Scientist: The target is the protocatechuate 4,5-dioxygenase beta chain from Burkholderiales: MSASRRPPVELHRLISELVRNPELVARLREAPDQVHEAFGVPEDQRAQLNADPRKALRDLEVHPNLQFKYLGARGLLKLAPATISPFLEKRGPDNGSDC

The starting binder is an antibody Fv: VH: QITLKESGPTLVKPTQTLTLTCTVSGFSLDDYFIHWIRQPPGKALEWLGVILEENYRVYNAAFMSRLTITKDNSKNQVVLTMNNMDPVDTATYYCARSYGDDSPLDYWGQGTLVTVSS VL: DIQMTQSPSSLSASVGDRVTITCKASQDIDDDLAWYQQKPGKAPKLLIYDATSRATGVPDRFSGSGYGTDFTFTISSLQPEDIATYFCQQLDSSPWTFGQGTKLEIK

What does the site look like?

Colleague: The structures are predicted, and every outcome is computed rather than measured. Numbering is sequential along each chain. I call antibody residues heavy or light; the rest belong to the target.

On the target's hydrophobic patch, Phe68 meets heavy Phe33, Leu52, Glu53 and Tyr56, while Leu79 meets heavy Trp47, heavy Val58 and light Trp96. Its basic residues form salt bridges: Arg54 with heavy Asp101 and Asp102, Lys69 with heavy Glu53, and Lys78 with light Asp32. Each design builds on the running best, initially this antibody.

Scientist: What's the binding verdict on heavy Tyr56Ile?

Colleague: Unfavorable: weaker predicted binding. The tyrosine lies against target Phe68, Leu77 and Pro81, and with isoleucine the antibody cannot be placed reliably. A shorter, branched side chain probably cannot cover the surface that the ring does.

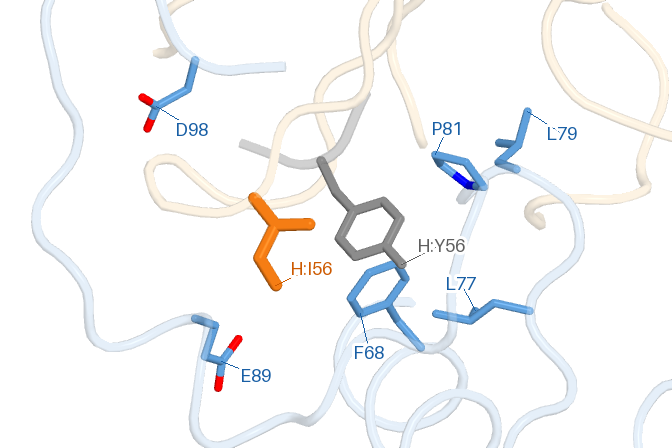
Heavy Tyr56Ile is shown with the old side chain gray, the new one orange, and target residues including Phe68, Leu77 and Pro81 blue. The close-ups each come from a single predicted structure, whose polar contacts are dashed; the discussion ignores those that don't recur across predictions.

Scientist: Would you keep heavy Tyr56Ile/light Ser94Tyr or drop it?

Colleague: Drop it; predicted binding suffers badly. Light Ser94 only grazes target Lys78 and Leu79, and this design has no dependable pose. It fares worse than the isoleucine alone, so the added tyrosine may crowd that edge.

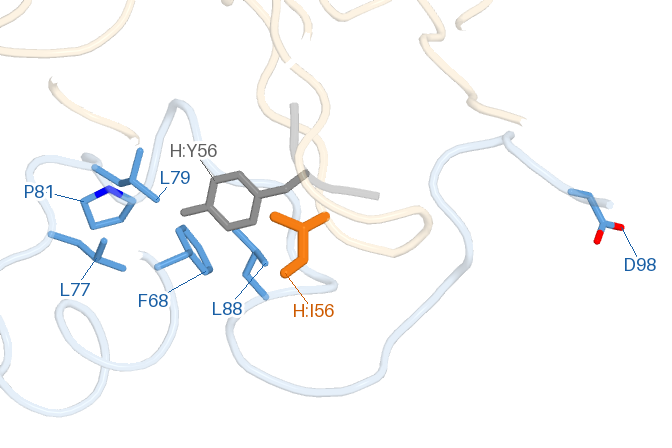
Heavy Tyr56Ile appears with target Phe68, Leu77, Leu79 and Pro81.

Scientist: Is heavy Leu52Trp/Arg57His a gain or a loss for binding?

Colleague: A predicted loss. Heavy Leu52 rests on target Phe68, while heavy Arg57 just reaches Pro81. Tryptophan may be too bulky beside Phe68, but the new arrangement is uncertain and either substitution could be responsible.

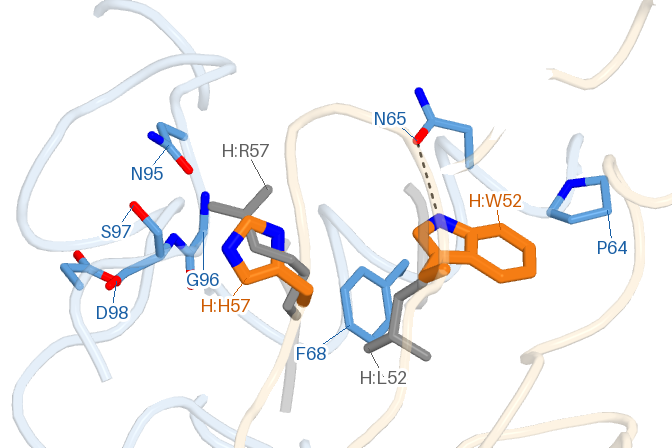
Heavy Leu52Trp/Arg57His is drawn with target Pro64, Asn65, Phe68 and Ser97.

Scientist: Is heavy Asp30Arg predicted to be the better binder?

Colleague: No, predicted comparable. The aspartate skims target His63 and Asn65, the arginine only Asn65, and heavy Asp101 loses its packing against Lys78. Tolerating a charge reversal suggests a peripheral position. The running best stays.

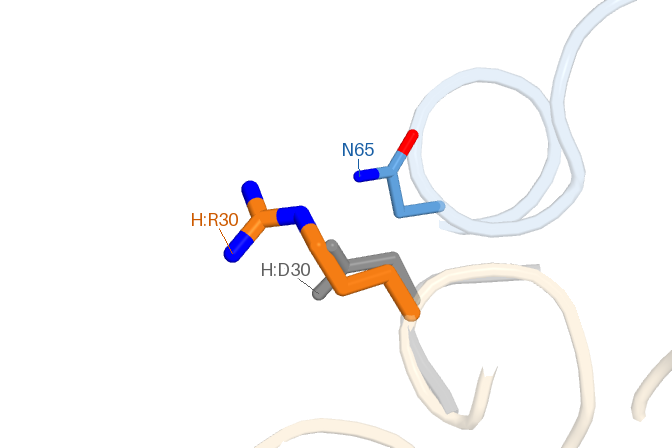
Heavy Asp30Arg appears beside target Asn65.

Scientist: I need a binder at least as good as the running best. Does heavy Glu53Asp clear that bar?

Colleague: No, it is predicted to fall short. The glutamate lies against target Phe68 and pairs with Lys69, whereas aspartate yields no trustworthy pose. The charge is the same but the side chain is a carbon shorter, so reach probably matters.

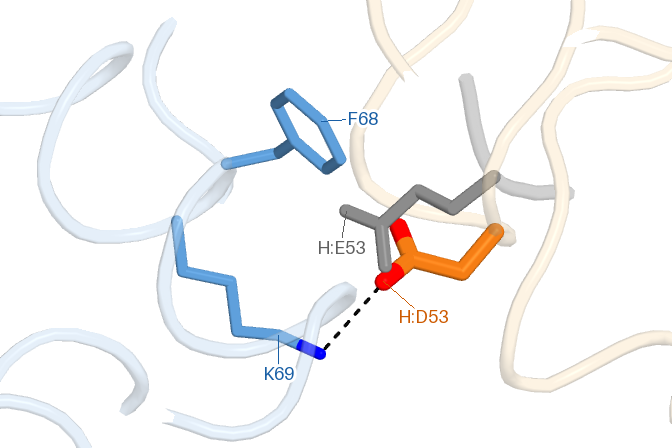
Heavy Glu53Asp is shown with target Phe68 and Lys69.

Scientist: Any binding penalty from heavy His35Tyr/Tyr59Trp?

Colleague: Yes, a predicted penalty. Heavy His35 brushes target Leu79, and heavy Tyr59 has no consistent partner. Larger rings might disturb the antibody's own packing, but the new complex is too uncertain for contacts to explain the loss.

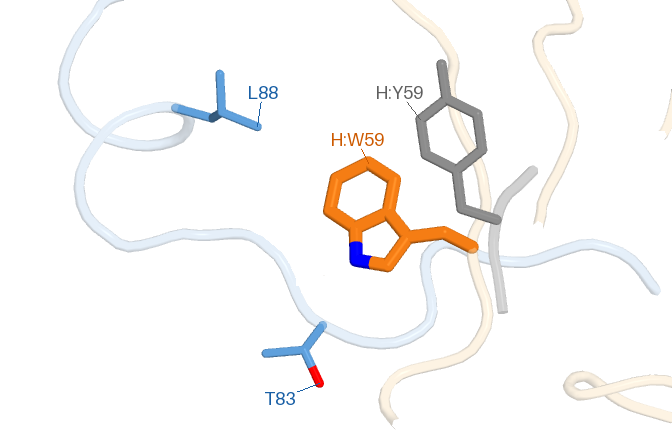
Heavy Tyr59Trp appears with target Thr83 and Leu88.

Scientist: What's the verdict on light Ala55Val/Asp92Tyr?

Colleague: Indifferent: no real predicted change. Light position 55 makes no steady contact with either side chain, and light position 92 only grazes target Lys78 before and after. Neither substitution is carried forward.

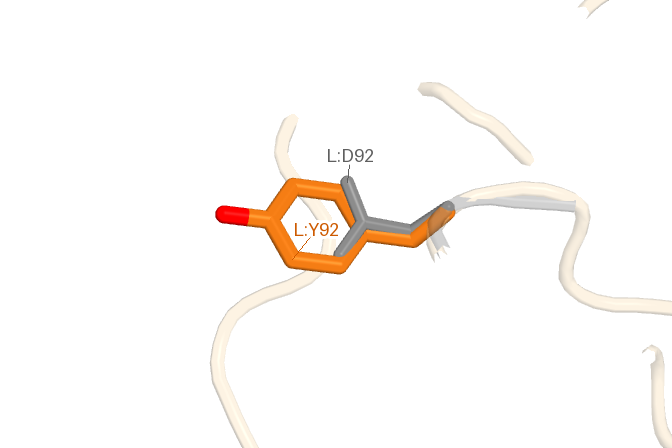
Light Asp92Tyr is shown with no target residue close enough to draw.

Scientist: Would you keep or drop heavy Asp30Tyr/light Trp96Phe?

Colleague: Drop it; modelled binding falls sharply, leaving no reliable pose. Heavy Asp30 is marginal to the site, whereas light Trp96 presses against target Leu79. A smaller ring may cover that leucine poorly, though neither substitution is isolated.

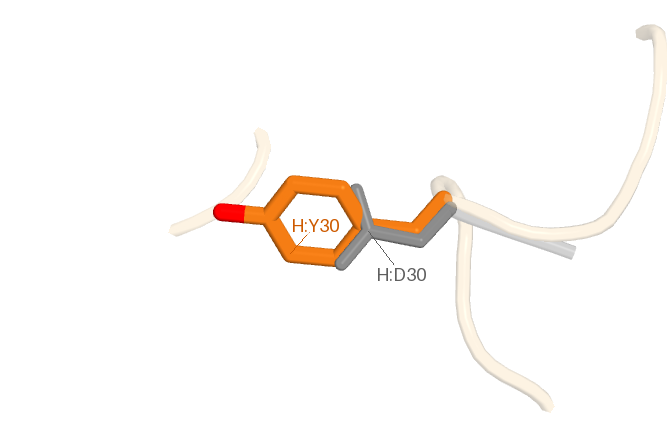
Heavy Asp30Tyr appears with no target residue in drawing range.

Scientist: In your view, is heavy Asp30Ser/His35Tyr a gain or a loss?

Colleague: A large predicted loss. Both original residues touch the target only lightly, and the new placement is unresolved. Both designs containing heavy His35Tyr lose, which casts suspicion on extra bulk near target Leu79 without proving it responsible.

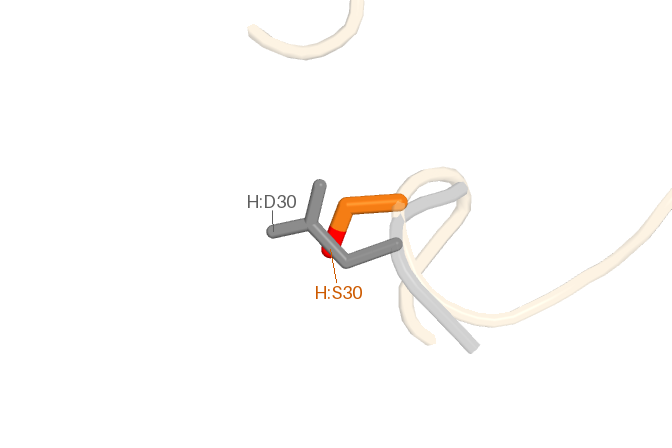
Heavy Asp30Ser is drawn without any nearby target residue.

Scientist: Is heavy Leu52Val/Tyr99Asn predicted to bind better?

Colleague: Yes, predicted better, and it becomes the running best. Valine keeps the contact with target Phe68, while asparagine gives up most of the tyrosine's contact with Pro64. Elsewhere, the heavy Asp30 backbone gains a hydrogen bond to target Asn65, and light Asp92 a salt bridge to Lys78. Smaller side chains may let the surfaces settle together, but the credit belongs to the pair.

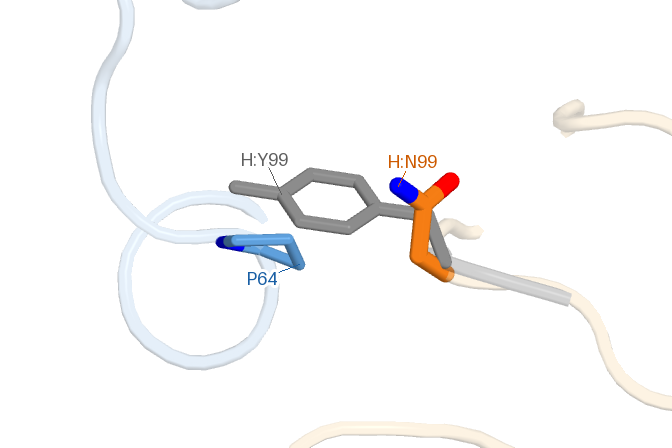
Heavy Tyr99Asn appears beside target Pro64.

Scientist: Does heavy Phe33Asn/Asn55Thr at least equal the running best?

Colleague: Yes, it matches it in the predictions, without replacing it. Heavy position 33 loosens against target Pro64 and Phe68, and heavy position 55 leaves target Asp94. The heavy Asp30 hydrogen bond and heavy Asp102 salt bridge also go. Perhaps in compensation, the heavy Asn99 backbone bonds to target Gln67 and heavy Asp101 meets Leu71.

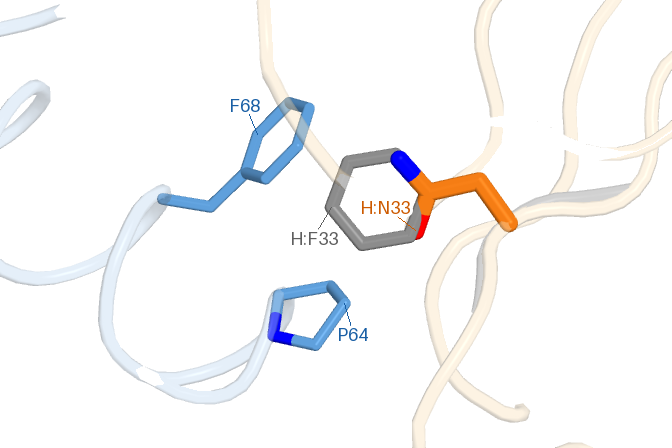
Heavy Phe33Asn is shown with target Pro64 and Phe68.

Scientist: Any penalty from heavy Arg57Ile/Asp102Ala?

Colleague: None; it's a predicted bonus, and the new running best. Heavy position 57 loses only a faint contact with target Ser97. The alanine gives up the salt bridge to Arg54 and leans on Lys78. As the pose shifts, light Asp31 pairs with target Lys55, heavy Asp101 reaches Leu71, and the heavy Asn99 backbone bonds to Gln67. The new fit apparently outweighs the lost bridge, though either substitution could drive it.

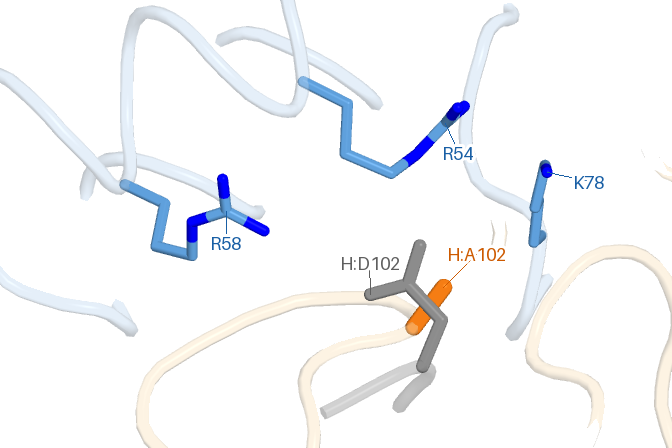
Heavy Asp102Ala appears with target Arg54, Arg58 and Lys78.

Scientist: What's the binding verdict on heavy Phe33Met?

Colleague: Favorable: stronger predicted binding, so it is carried forward. Both side chains sit against target Pro64 and Phe68. Heavy Asn99 gains a hydrogen bond to the backbone of target Arg58, while heavy Ala102 eases off Lys78. Flexible methionine may fit this nonpolar surface better than a rigid ring.

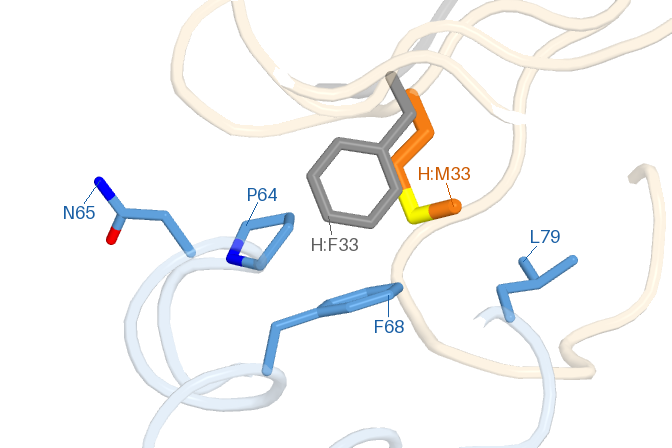
Heavy Phe33Met is drawn with target Pro64, Asn65, Phe68 and Leu79.

Scientist: Would you keep heavy Asn99Tyr or drop it?

Colleague: Either way; predicted binding doesn't really shift, so asparagine stays. Tyrosine bonds to the target backbone at Glu61 instead of Arg58, lies along Glu61, Val62 and Pro64, and retains the Gln67 bond. The position seems to accept either arrangement, which cautions against crediting asparagine for the earlier gain.

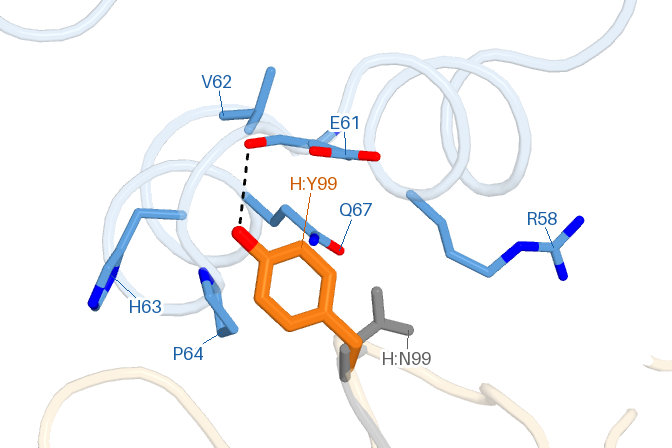
Heavy Asn99Tyr appears with target Arg58, Glu61, Val62, Pro64 and Gln67.

Scientist: Is heavy Asp31Tyr/light Asp50Tyr a gain or a loss?

Colleague: A loss, as modelled. Heavy Tyr31 gains a hydrogen bond to target His63, but light Tyr50 trades salt bridges with Lys55 and Arg58 for packing and a hydrogen bond at Arg58. The pose moves, and light Asp31 also loses Lys55. A neutral ring is probably a poor replacement for an acid facing this basic helix.

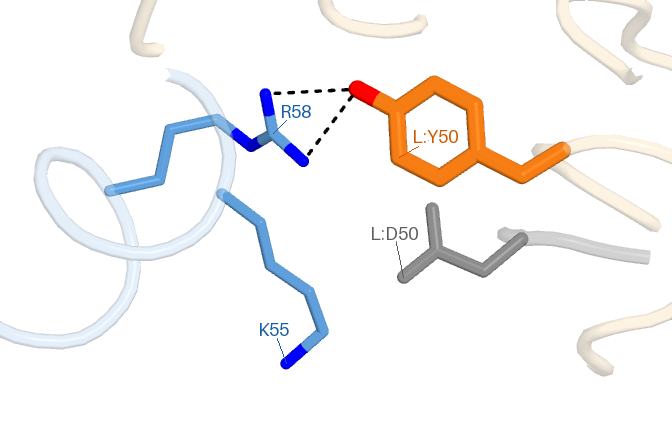
Light Asp50Tyr is shown with target Lys55 and Arg58.

Scientist: Is heavy Tyr56Phe/light Asp92Arg predicted to be the better binder?

Colleague: No, predicted far worse. Phenylalanine still covers target Phe68 and Pro81 but lacks the hydroxyl that bonds to the Leu79 backbone. Arginine puts a positive charge beside target Lys78, where aspartate makes a salt bridge and a backbone hydrogen bond. The antibody shifts, and both the missing hydroxyl and the repulsion plausibly contribute.

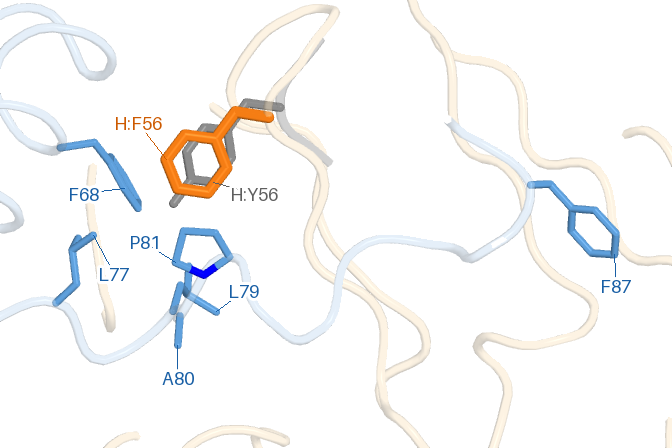
Heavy Tyr56Phe appears with target Phe68, Leu77, Leu79 and Pro81.

Scientist: Does heavy Asn99Tyr/Ala102Asp clear the bar set by the running best?

Colleague: No, it is predicted to fall far short. Aspartate restores the salt bridge to target Arg54, but the pose changes. Heavy Asp101 loses packing against Arg54, heavy Val50 leaves Leu79, and light Asp31 loses Lys55. The tyrosine bonds to the target's Val62 backbone, and the Arg58 and Gln67 bonds vanish. Since heavy Asn99Tyr alone is neutral, the aspartate is the likely cause, at least alongside tyrosine.

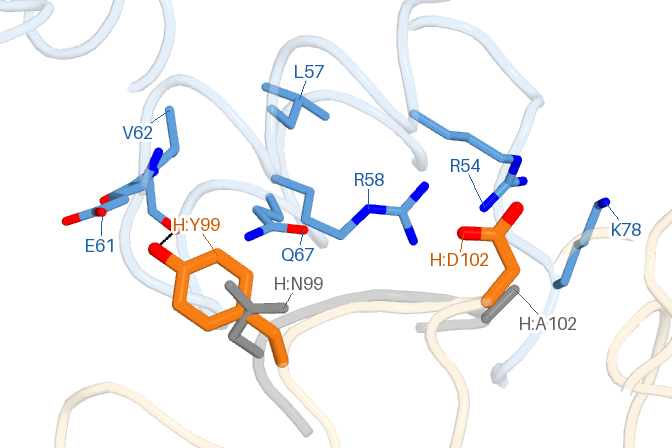
Heavy Asn99Tyr/Ala102Asp is drawn with target Arg54, Arg58, Val62, Gln67 and Lys78.

Scientist: Any binding penalty from light Asp32Gln/Trp96Tyr?

Colleague: Yes, a computed penalty. Glutamine forfeits the salt bridges to target Lys55 and Lys78. Tyrosine still meets Leu79, but in the altered pose heavy Trp47 leaves that leucine and light Tyr49 leaves Arg58. Both the lost charge and the smaller ring may matter.

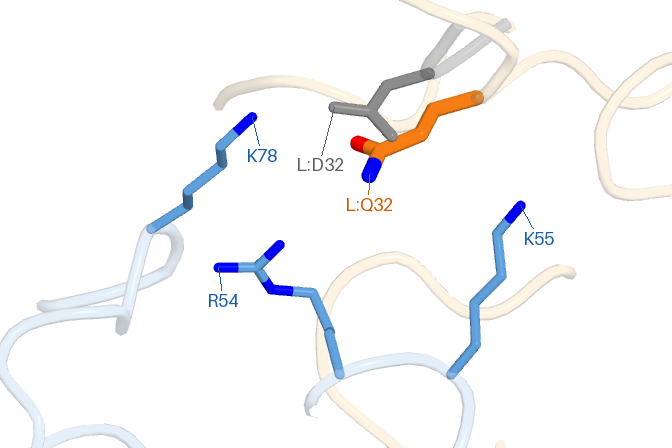
Light Asp32Gln appears with target Arg54, Lys55 and Lys78.

Scientist: Which design is best overall?

Colleague: The one carrying heavy Phe33Met/Leu52Val/Arg57Ile/Tyr99Asn/Asp102Ala, with the light chain unchanged. It has a confidently modelled interface and is predicted to bind far better than the start: VH: QITLKESGPTLVKPTQTLTLTCTVSGFSLDDYMIHWIRQPPGKALEWLGVIVEENYIVYNAAFMSRLTITKDNSKNQVVLTMNNMDPVDTATYYCARSNGDASPLDYWGQGTLVTVSS VL: DIQMTQSPSSLSASVGDRVTITCKASQDIDDDLAWYQQKPGKAPKLLIYDATSRATGVPDRFSGSGYGTDFTFTISSLQPEDIATYFCQQLDSSPWTFGQGTKLEIK

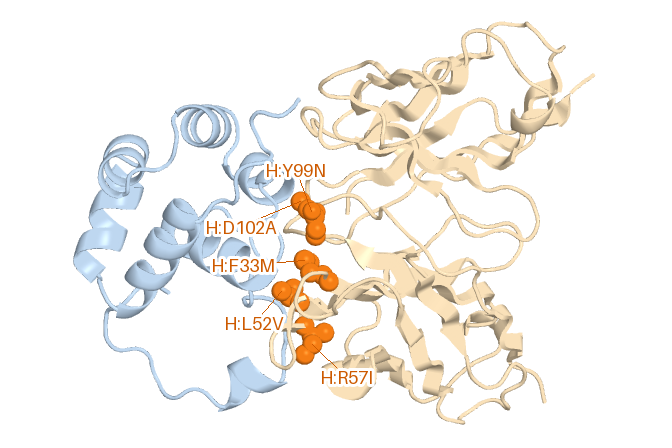
The whole final complex shows the target in pale blue, the binder in pale orange, and side chains that differ from the start as orange spheres.

Scientist: So what does this target want from a binder?

Colleague: The predictions favor nonpolar cover for its hydrophobic patch and acids for its basic residues. Heavy Met33 and Val52 suit target Pro64 and Phe68, while heavy Trp47, Val50 and Val58 join light Trp96 around target Leu79. Heavy Tyr56 offers a ring to Phe68 and Pro81 and a hydroxyl to the Leu79 backbone.

Heavy Asp101 anchors the middle, pairing with target Arg54 and bonding to the backbone of Lys78 and Leu79. Light Asp31, Asp32, Asp50 and Asp92 answer target Lys55, Arg58 and Lys78. An extra salt bridge need not help, though: heavy position 102 appears better as alanine. Heavy position 99 accepts asparagine or tyrosine.

The predictions argue against shortening heavy Glu53 or removing the ring of heavy Tyr56. Less certainly, because those substitutions come in pairs, they also disfavor extra bulk at heavy positions 35 and 52 or light position 94, a smaller ring at light position 96, and neutralizing or reversing light-chain acids that hold salt bridges.